Researcher: How does an antibody grip a patch of small nonpolar side chains with charged residues at its edge? The target is a bacterial tRNA synthetase RNA-binding protein, with this sequence: MTVAPASVRVDAWLWAVRVFKTRSAATAACRAGHVKIDGTSVKAAQPVRPGQRVTVRRPGHEQVLEVVQLLTKRVGAPVAAAAYVDHSPPPPPALHAAVPRRDRGAGRPTKKDRREMDRLRGL

The starting antibody Fv is: VH: EVQLVESGGGLVQPGGSLRLSCAASGFTFEVTIMHWVRQAPGKGLEWVASIIVHSGATSYADSVKGRFTISADTSKNTAYLQMNSLRAEDTAVYYCARTEVSDESASGAFNYWGQGTLVTVSS VL: DIQMTQSPSSLSASVGDRVTITCRASQSISSNLAWYQQKPGKAPKLLIYSASSLQSGVPSRFSGSRSGTDFTLTISSLQPEDFATYYCQQLDGFPLTFGQGTKVEIK

A model of the two together, with the target as the first chain:
Amino acid sequence: MTVAPASVRVDAWLWAVRVFKTRSAATAACRAGHVKIDGTSVKAAQPVRPGQRVTVRRPGHEQVLEVVQLLTKRVGAPVAAAAYVDHSPPPPPALHAAVPRRDRGAGRPTKKDRREMDRLRGL
Amino acid sequence: EVQLVESGGGLVQPGGSLRLSCAASGFTFEVTIMHWVRQAPGKGLEWVASIIVHSGATSYADSVKGRFTISADTSKNTAYLQMNSLRAEDTAVYYCARTEVSDESASGAFNYWGQGTLVTVSS
Amino acid sequence: DIQMTQSPSSLSASVGDRVTITCRASQSISSNLAWYQQKPGKAPKLLIYSASSLQSGVPSRFSGSRSGTDFTLTISSLQPEDFATYYCQQLDGFPLTFGQGTKVEIK
Repeated sequence: MTVAPASVRVDAWLWAVRVFKTRSAATAACRAGHVKIDGTSVKAAQPVRPGQRVTVRRPGHEQVLEVVQLLTKRVGAPVAAAAYVDHSPPPPPALHAAVPRRDRGAGRPTKKDRREMDRLRGL
Repeated sequence: EVQLVESGGGLVQPGGSLRLSCAASGFTFEVTIMHWVRQAPGKGLEWVASIIVHSGATSYADSVKGRFTISADTSKNTAYLQMNSLRAEDTAVYYCARTEVSDESASGAFNYWGQGTLVTVSS
Repeated sequence: DIQMTQSPSSLSASVGDRVTITCRASQSISSNLAWYQQKPGKAPKLLIYSASSLQSGVPSRFSGSRSGTDFTLTISSLQPEDFATYYCQQLDGFPLTFGQGTKVEIK
């Protein structure tokens, strides 16, 4: 009788479920302190188990994934989506009513920048 | 033995509604992804919707978004497709299919299919 | 959306022929591709998963391969029961799109 593994490394799991495109990107994110399990920063080799929450810090947002299925191979989109429950916060609200002002030292707005501001204001 | 049995097809007028059922047996329903795929007479296969049974997460083809709702009831081992605002172009045989979620079936392929149920949308 | 361009749309072949059917993805899908066989009036049947892995119970004359975004289903020696329509499907991203199909007919 073969016993299935009770855990898998967090970097391997994040790669397997397509949170990172490559295994090395997942490992690097762990080493940079961007990955937490249940609120605690972890090493790339730290095992995950079903029911834990894995948080991945991204530029401008975070992913919060509750582990459902341990997988050791990189899978297709439907299987990846079935391996966790996504608790990620919604995307930041659009700043539709106000566009951040450019810093005085950033230089003059270009023609493109003015057109972009007008579009965000609904013009 | 894995079985998927669709039911609920029939003749309906444009603008009408219909609910399809896919009764599942011979596997652990909770750890699967259920799909609906349709095939218009003489045409190819078109993916319609998927549900990750344990989480309730869903995905839809653009052609049905806002009109169709996929759901699953684990107490009855049954997936459903609620079809509202039906159009003539929705006329097809509707198949349910499943993806098993495991390392052994990491592909996400639809490895079991039902026999199909015919939906005809006609004045 | 990822489009799957399948060719040819139909072909005629004799028993014993080697048959090759191709699908091209509009972007990289890695090996997230399946091949299905469908006979008239029947549901599709899975043949190949993960681009090249043979589904249990499928004869070894069926094989799949990948070169970049090009995918090939090969039947090494066509049998009478192989006259059917074949579909590829990408599984790399939603929507989970199918190719248009290839009908294999007896010559």

Modeller: It has to fit the nonpolar surface closely without stranding polar groups. All structures and binding changes here come from a model, with nothing measured. Numbering runs sequentially along each chain, and each mutant is compared with the parent, the best design so far.

At the start, VH I33, I52 and V101 and VL F94 and L96 cover a target helix bearing A77, P78, A81 and A82. Beside it, VL D92 forms a salt bridge with target R18.

Researcher: What does VL N32H do in CDR-L1?

Modeller: Computed binding is essentially unchanged. The asparagine only grazes target R18, V75 and G76. With a shift in pose, histidine hydrogen-bonds to R18 and lies against the other two. The closer contact brings no clear benefit, so the parent stays.

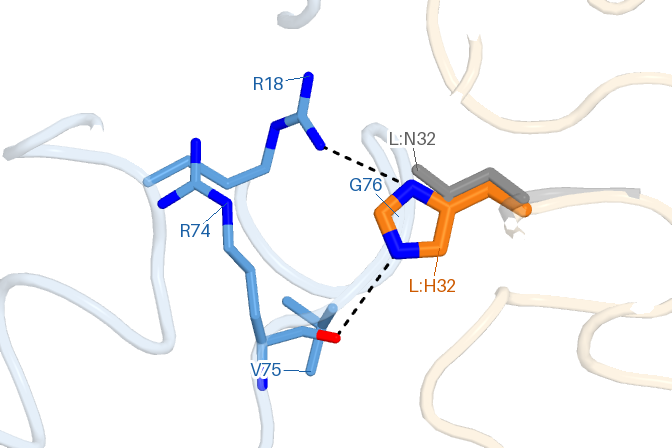
VL N32H is shown with target R18, R74, V75 and G76, the old binder overlaid on the new pose, with the old side chain gray, the new one orange and target residues blue. Each close-up shows one of several predicted models, with close polar atoms joined by dashes; only those that persist from model to model count as bonds in the text.

Researcher: And VH A57V, in CDR-H2?

Modeller: Computed binding goes up, and this mutant becomes the parent. Neither alanine nor valine holds a lasting contact with the target here, so the contacts don't explain the gain. A branched side chain might restrict the loop's shape, but that is conjecture.

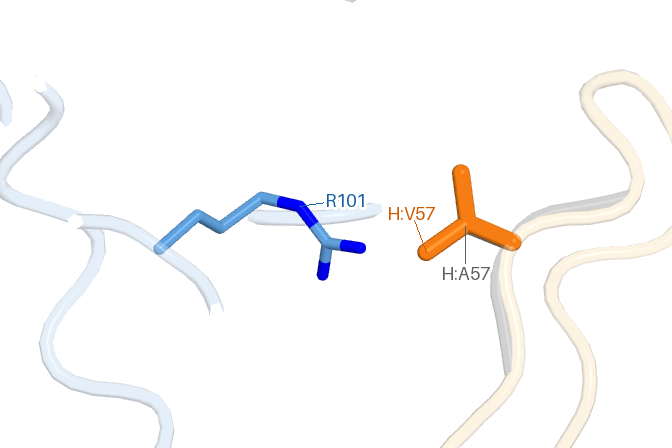
VH A57V is shown with target R101, the old binder overlaid on the new pose.

Researcher: What about VL F94L, in CDR-L3?

Modeller: That sends computed binding down, and it is dropped. Phenylalanine rests on target A77 and P78, whereas leucine finds no stable contact. The pose moves, breaking the backbone hydrogen bonds from VL L91 to target A77 and from VL D92 to target R18. Aromatic rings stack well against proline, so shape and reach probably matter beyond simple hydrophobicity.

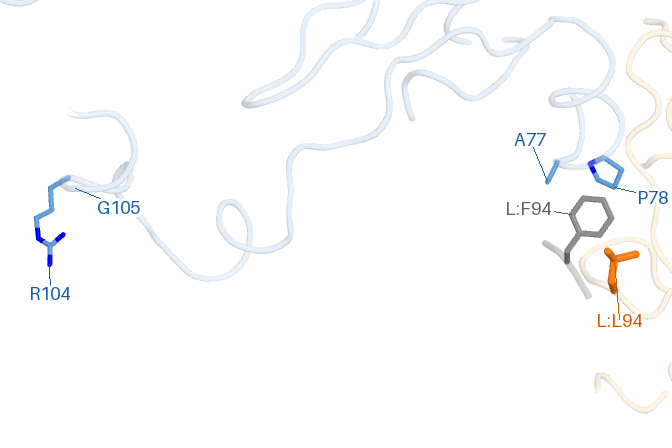
VL F94L is shown with target A77, P78, R104 and G105.

Researcher: How does VL N32H fare now that the parent carries VH V57?

Modeller: Again computed binding holds level. Histidine still lies against target V75 and G76, which asparagine only brushes, but its hydrogen bond now goes to the backbone of target R74. The change of partner suggests it has no strongly preferred one. Asparagine stays.

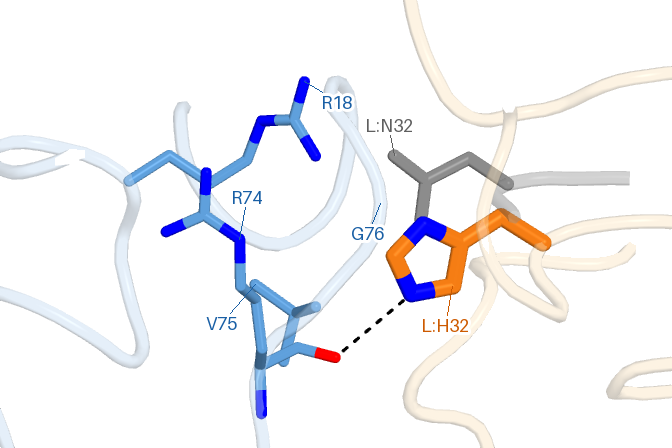
VL N32H is shown with target R18, R74, V75 and G76.

Researcher: What happens with VL G93D, in CDR-L3?

Modeller: Up goes computed binding, and the replacement is carried forward. Aspartate, like glycine, hardly meets target A77, but the pose shifts. The backbone hydrogen bond to A77 passes from VL L91 to VL D92, while VH A106 loses its packing on target V75 and its backbone bond to target G76. Replacing flexible glycine may favor a different loop shape, though these contacts leave the net gain unexplained.

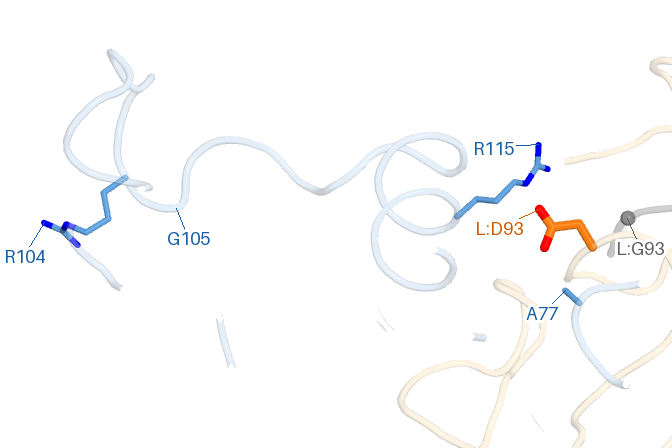
VL G93D is shown with target A77, R104, G105 and R115.

Researcher: And next door, VL D92G?

Modeller: Computed binding goes down sharply. The aspartate supplies the salt bridge to target R18 and the backbone bond to target A77, and glycine keeps only a glancing touch on either. Backbone bonds return between VH A106 and target G76 and between VL L91 and target A77, without making up the loss. The charge pair is probably important, although glycine may also loosen the loop. The parent keeps D92.

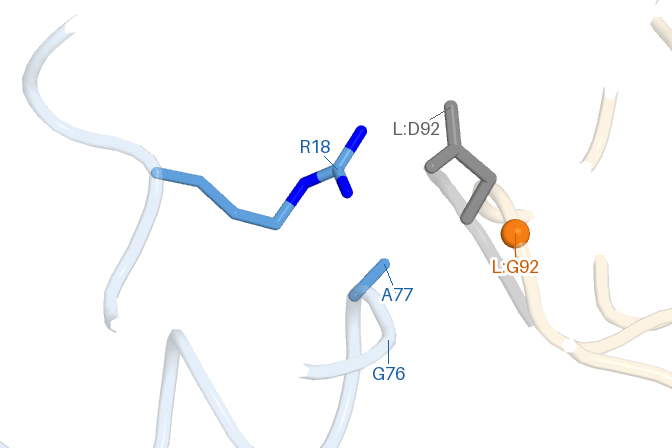
VL D92G is shown with target R18, G76 and A77.

Researcher: What comes of VH I52V, in CDR-H2?

Modeller: It takes computed binding down, so isoleucine stays. Both side chains sit on target A81 and A82. The mutant even regains the VH A106 contacts with target V75 and G76 and the VL L91 bond to target A77. The contacts give no clear cause, but valine is one carbon shorter and may fill the space over those small alanines less well.

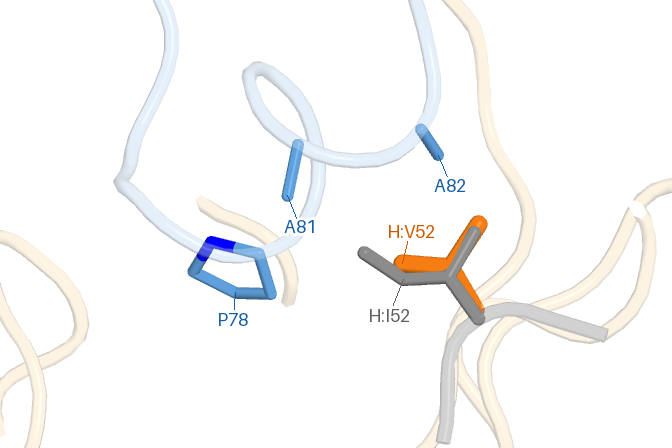
VH I52V is shown with target P78, A81 and A82.

Researcher: How about VH E104Y, in CDR-H3?

Modeller: No real change appears in computed binding. Glutamate skims target V3, while tyrosine spreads over T2, V3 and A4 in a shifted pose. Chain ends are often mobile, which may be why covering this one earns so little. The replacement is not kept.

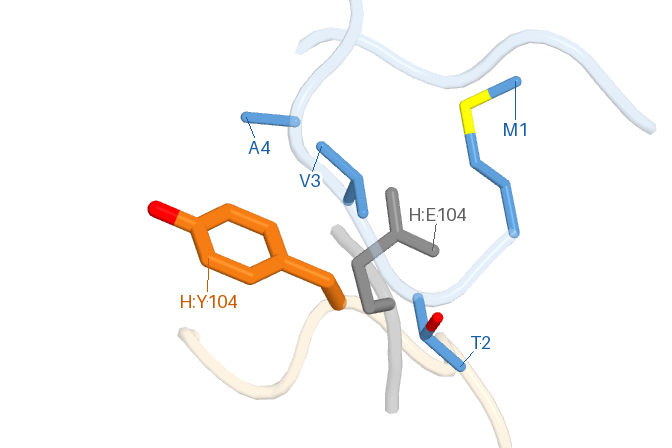
VH E104Y is shown with target M1, T2, V3 and A4, the old binder overlaid on the new pose.

Researcher: What does VL L91D do in CDR-L3?

Modeller: Computed binding stays about where it was. Leucine is in only faint contact with target G76, A77 and P78, and aspartate with G76 and P78. VL L96 also stops packing on P78. Position 91 seems too lightly engaged for the charge to matter much, and the parent stands.

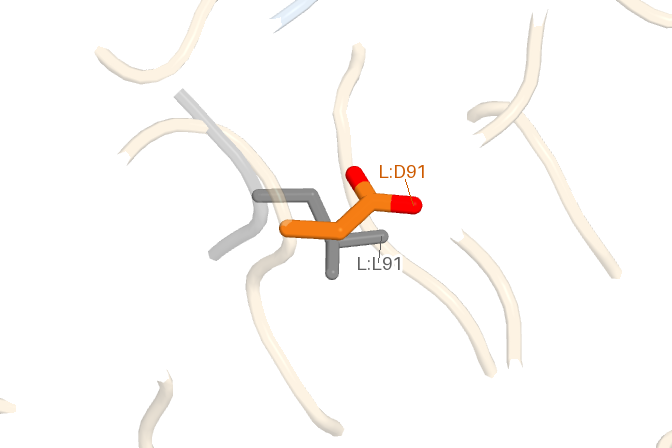
VL L91D is shown with no target residue near enough to draw.

Researcher: And VH S102T, in CDR-H3?

Modeller: It leaves computed binding much the same. Serine brushes target Q69 and L71, and threonine only Q69. The hydroxyl is preserved and the added methyl finds nothing substantial to rest on, so serine remains.

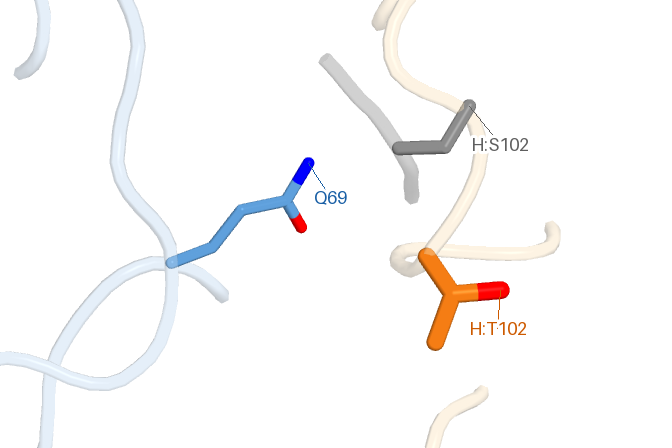
VH S102T is shown with target Q69.

Researcher: What follows from VL F94K?

Modeller: Computed binding goes down a long way, and the mutant is discarded. In this parent the ring sits on target P78, but lysine holds no steady contact. The pose moves, and new packing of VH V101 on target A83 does not compensate. Like leucine, lysine lacks a flat face for the proline, and its charge may be a further burden on this arginine-rich target.

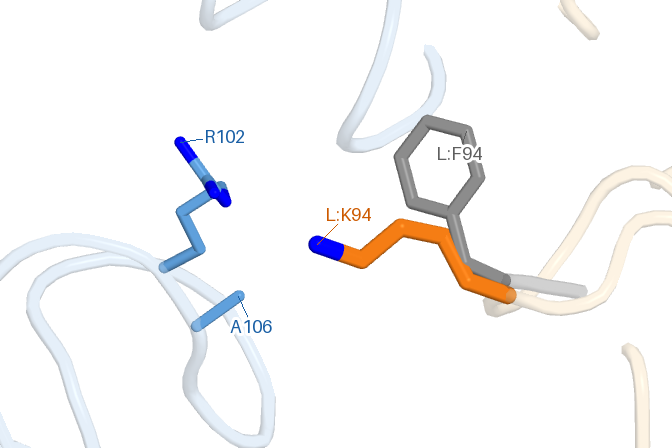
VL F94K is shown with target R102 and A106, the old binder overlaid on the new pose.

Researcher: What about VH I33E, in CDR-H1?

Modeller: The mutant's computed binding goes steeply down, so it is set aside. Isoleucine covers target P78 and A82. With glutamate, no reliable pose emerges, so its contacts cannot be described. A likely reason is the cost of pulling a carboxylate out of water against nonpolar residues that offer it no partner.

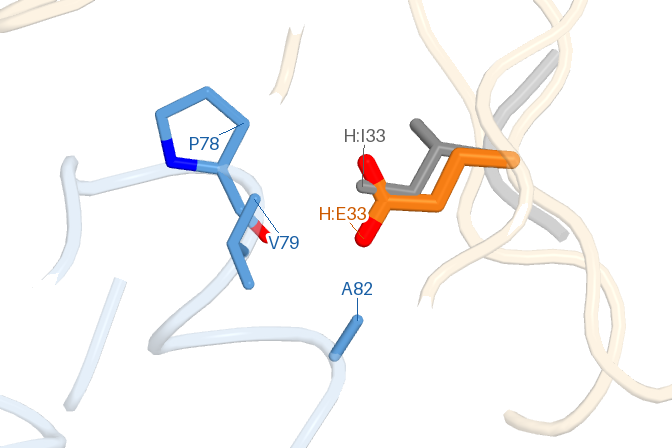
VH I33E is shown with target P78, V79 and A82, the mutant overlaid on the parent's pose.

Researcher: And VH V101L, in CDR-H3?

Modeller: Computed binding goes up, making this the new parent. Valine lies against target V79 in the preceding design, whereas leucine reaches A82 and, on another helix, L120. The pose shifts, bringing VH T28 onto target E116 and VH E30 onto target P109. The longer nonpolar side chain appears to bridge the helices and widen the interface, even though VH E30 ends up near the like charge of target D113.

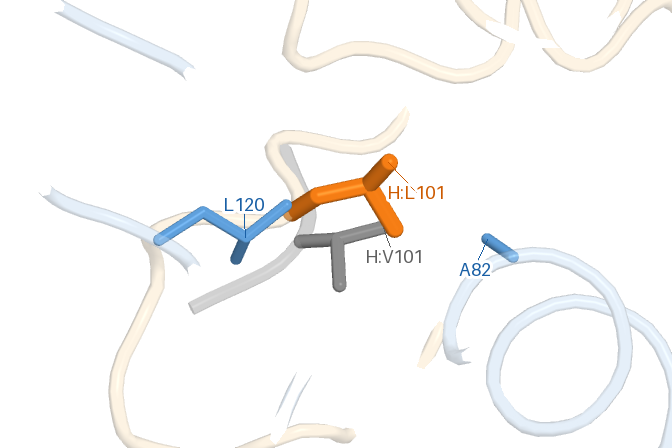
VH V101L is shown with target A82 and L120, the old binder overlaid on the new pose.

Researcher: Does VL L91D behave differently on that parent?

Modeller: No, computed binding hardly moves. Leucine and aspartate both just graze target G76, A77 and P78. The pose shifts and VH E30 loses its packing on target P109, D113 and M117, which suggests that packing is worth little overall. Leucine stays.

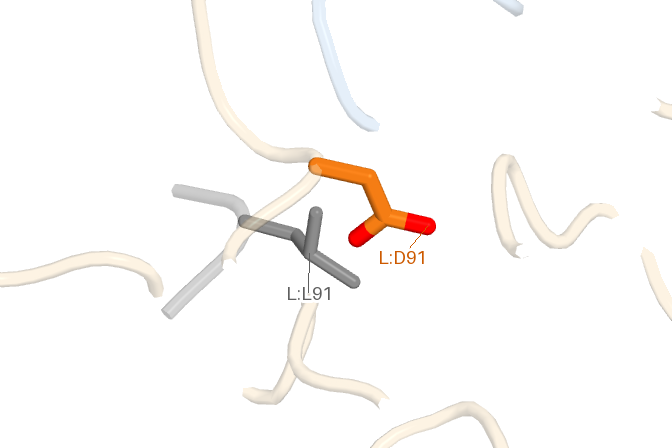
VL L91D is shown with no target residue within drawing range.

Researcher: Which design comes out best overall?

Modeller: The one with VH A57V/V101L and VL G93D. Its computed binding is far above the start, and its interface is predicted with confidence. VH V57 now packs on target P100 and R102, contacts it lacked when introduced. The sequence is: VH: EVQLVESGGGLVQPGGSLRLSCAASGFTFEVTIMHWVRQAPGKGLEWVASIIVHSGVTSYADSVKGRFTISADTSKNTAYLQMNSLRAEDTAVYYCARTELSDESASGAFNYWGQGTLVTVSS VL: DIQMTQSPSSLSASVGDRVTITCRASQSISSNLAWYQQKPGKAPKLLIYSASSLQSGVPSRFSGSRSGTDFTLTISSLQPEDFATYYCQQLDDFPLTFGQGTKVEIK

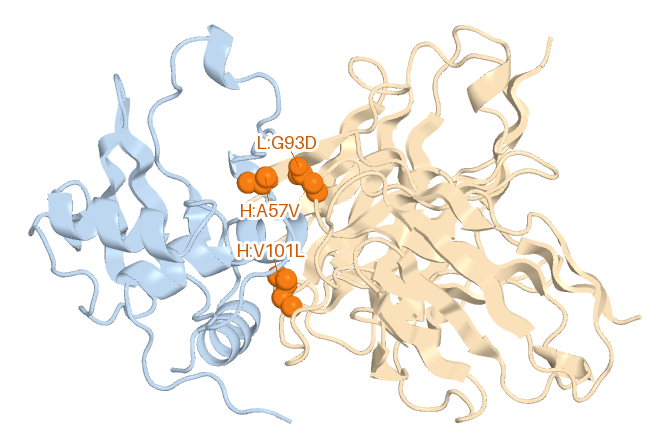
The whole final complex is shown with the target pale blue, the binder pale orange and side chains that differ from the start as orange spheres.

Researcher: So what does this target want from a binder?

Modeller: The predictions favor close nonpolar cover of the target helix from A77 to A82. That means an aromatic ring at VL 94 against P78, isoleucine at VH 33 and VH 52, and leucine at VH 101 reaching across to target L120. They also favor aspartate at VL 92 paired with target R18. Valine at VH 57 and aspartate at VL 93 help, for less certain reasons.

They disfavor charge at VH 33 or VL 94, trading away the VL 94 ring, shortening VH 52 and stripping the side chain from VL 92. The replacements tried at VL 32, VL 91, VH 102 and VH 104 make little predicted difference, even where they add contact.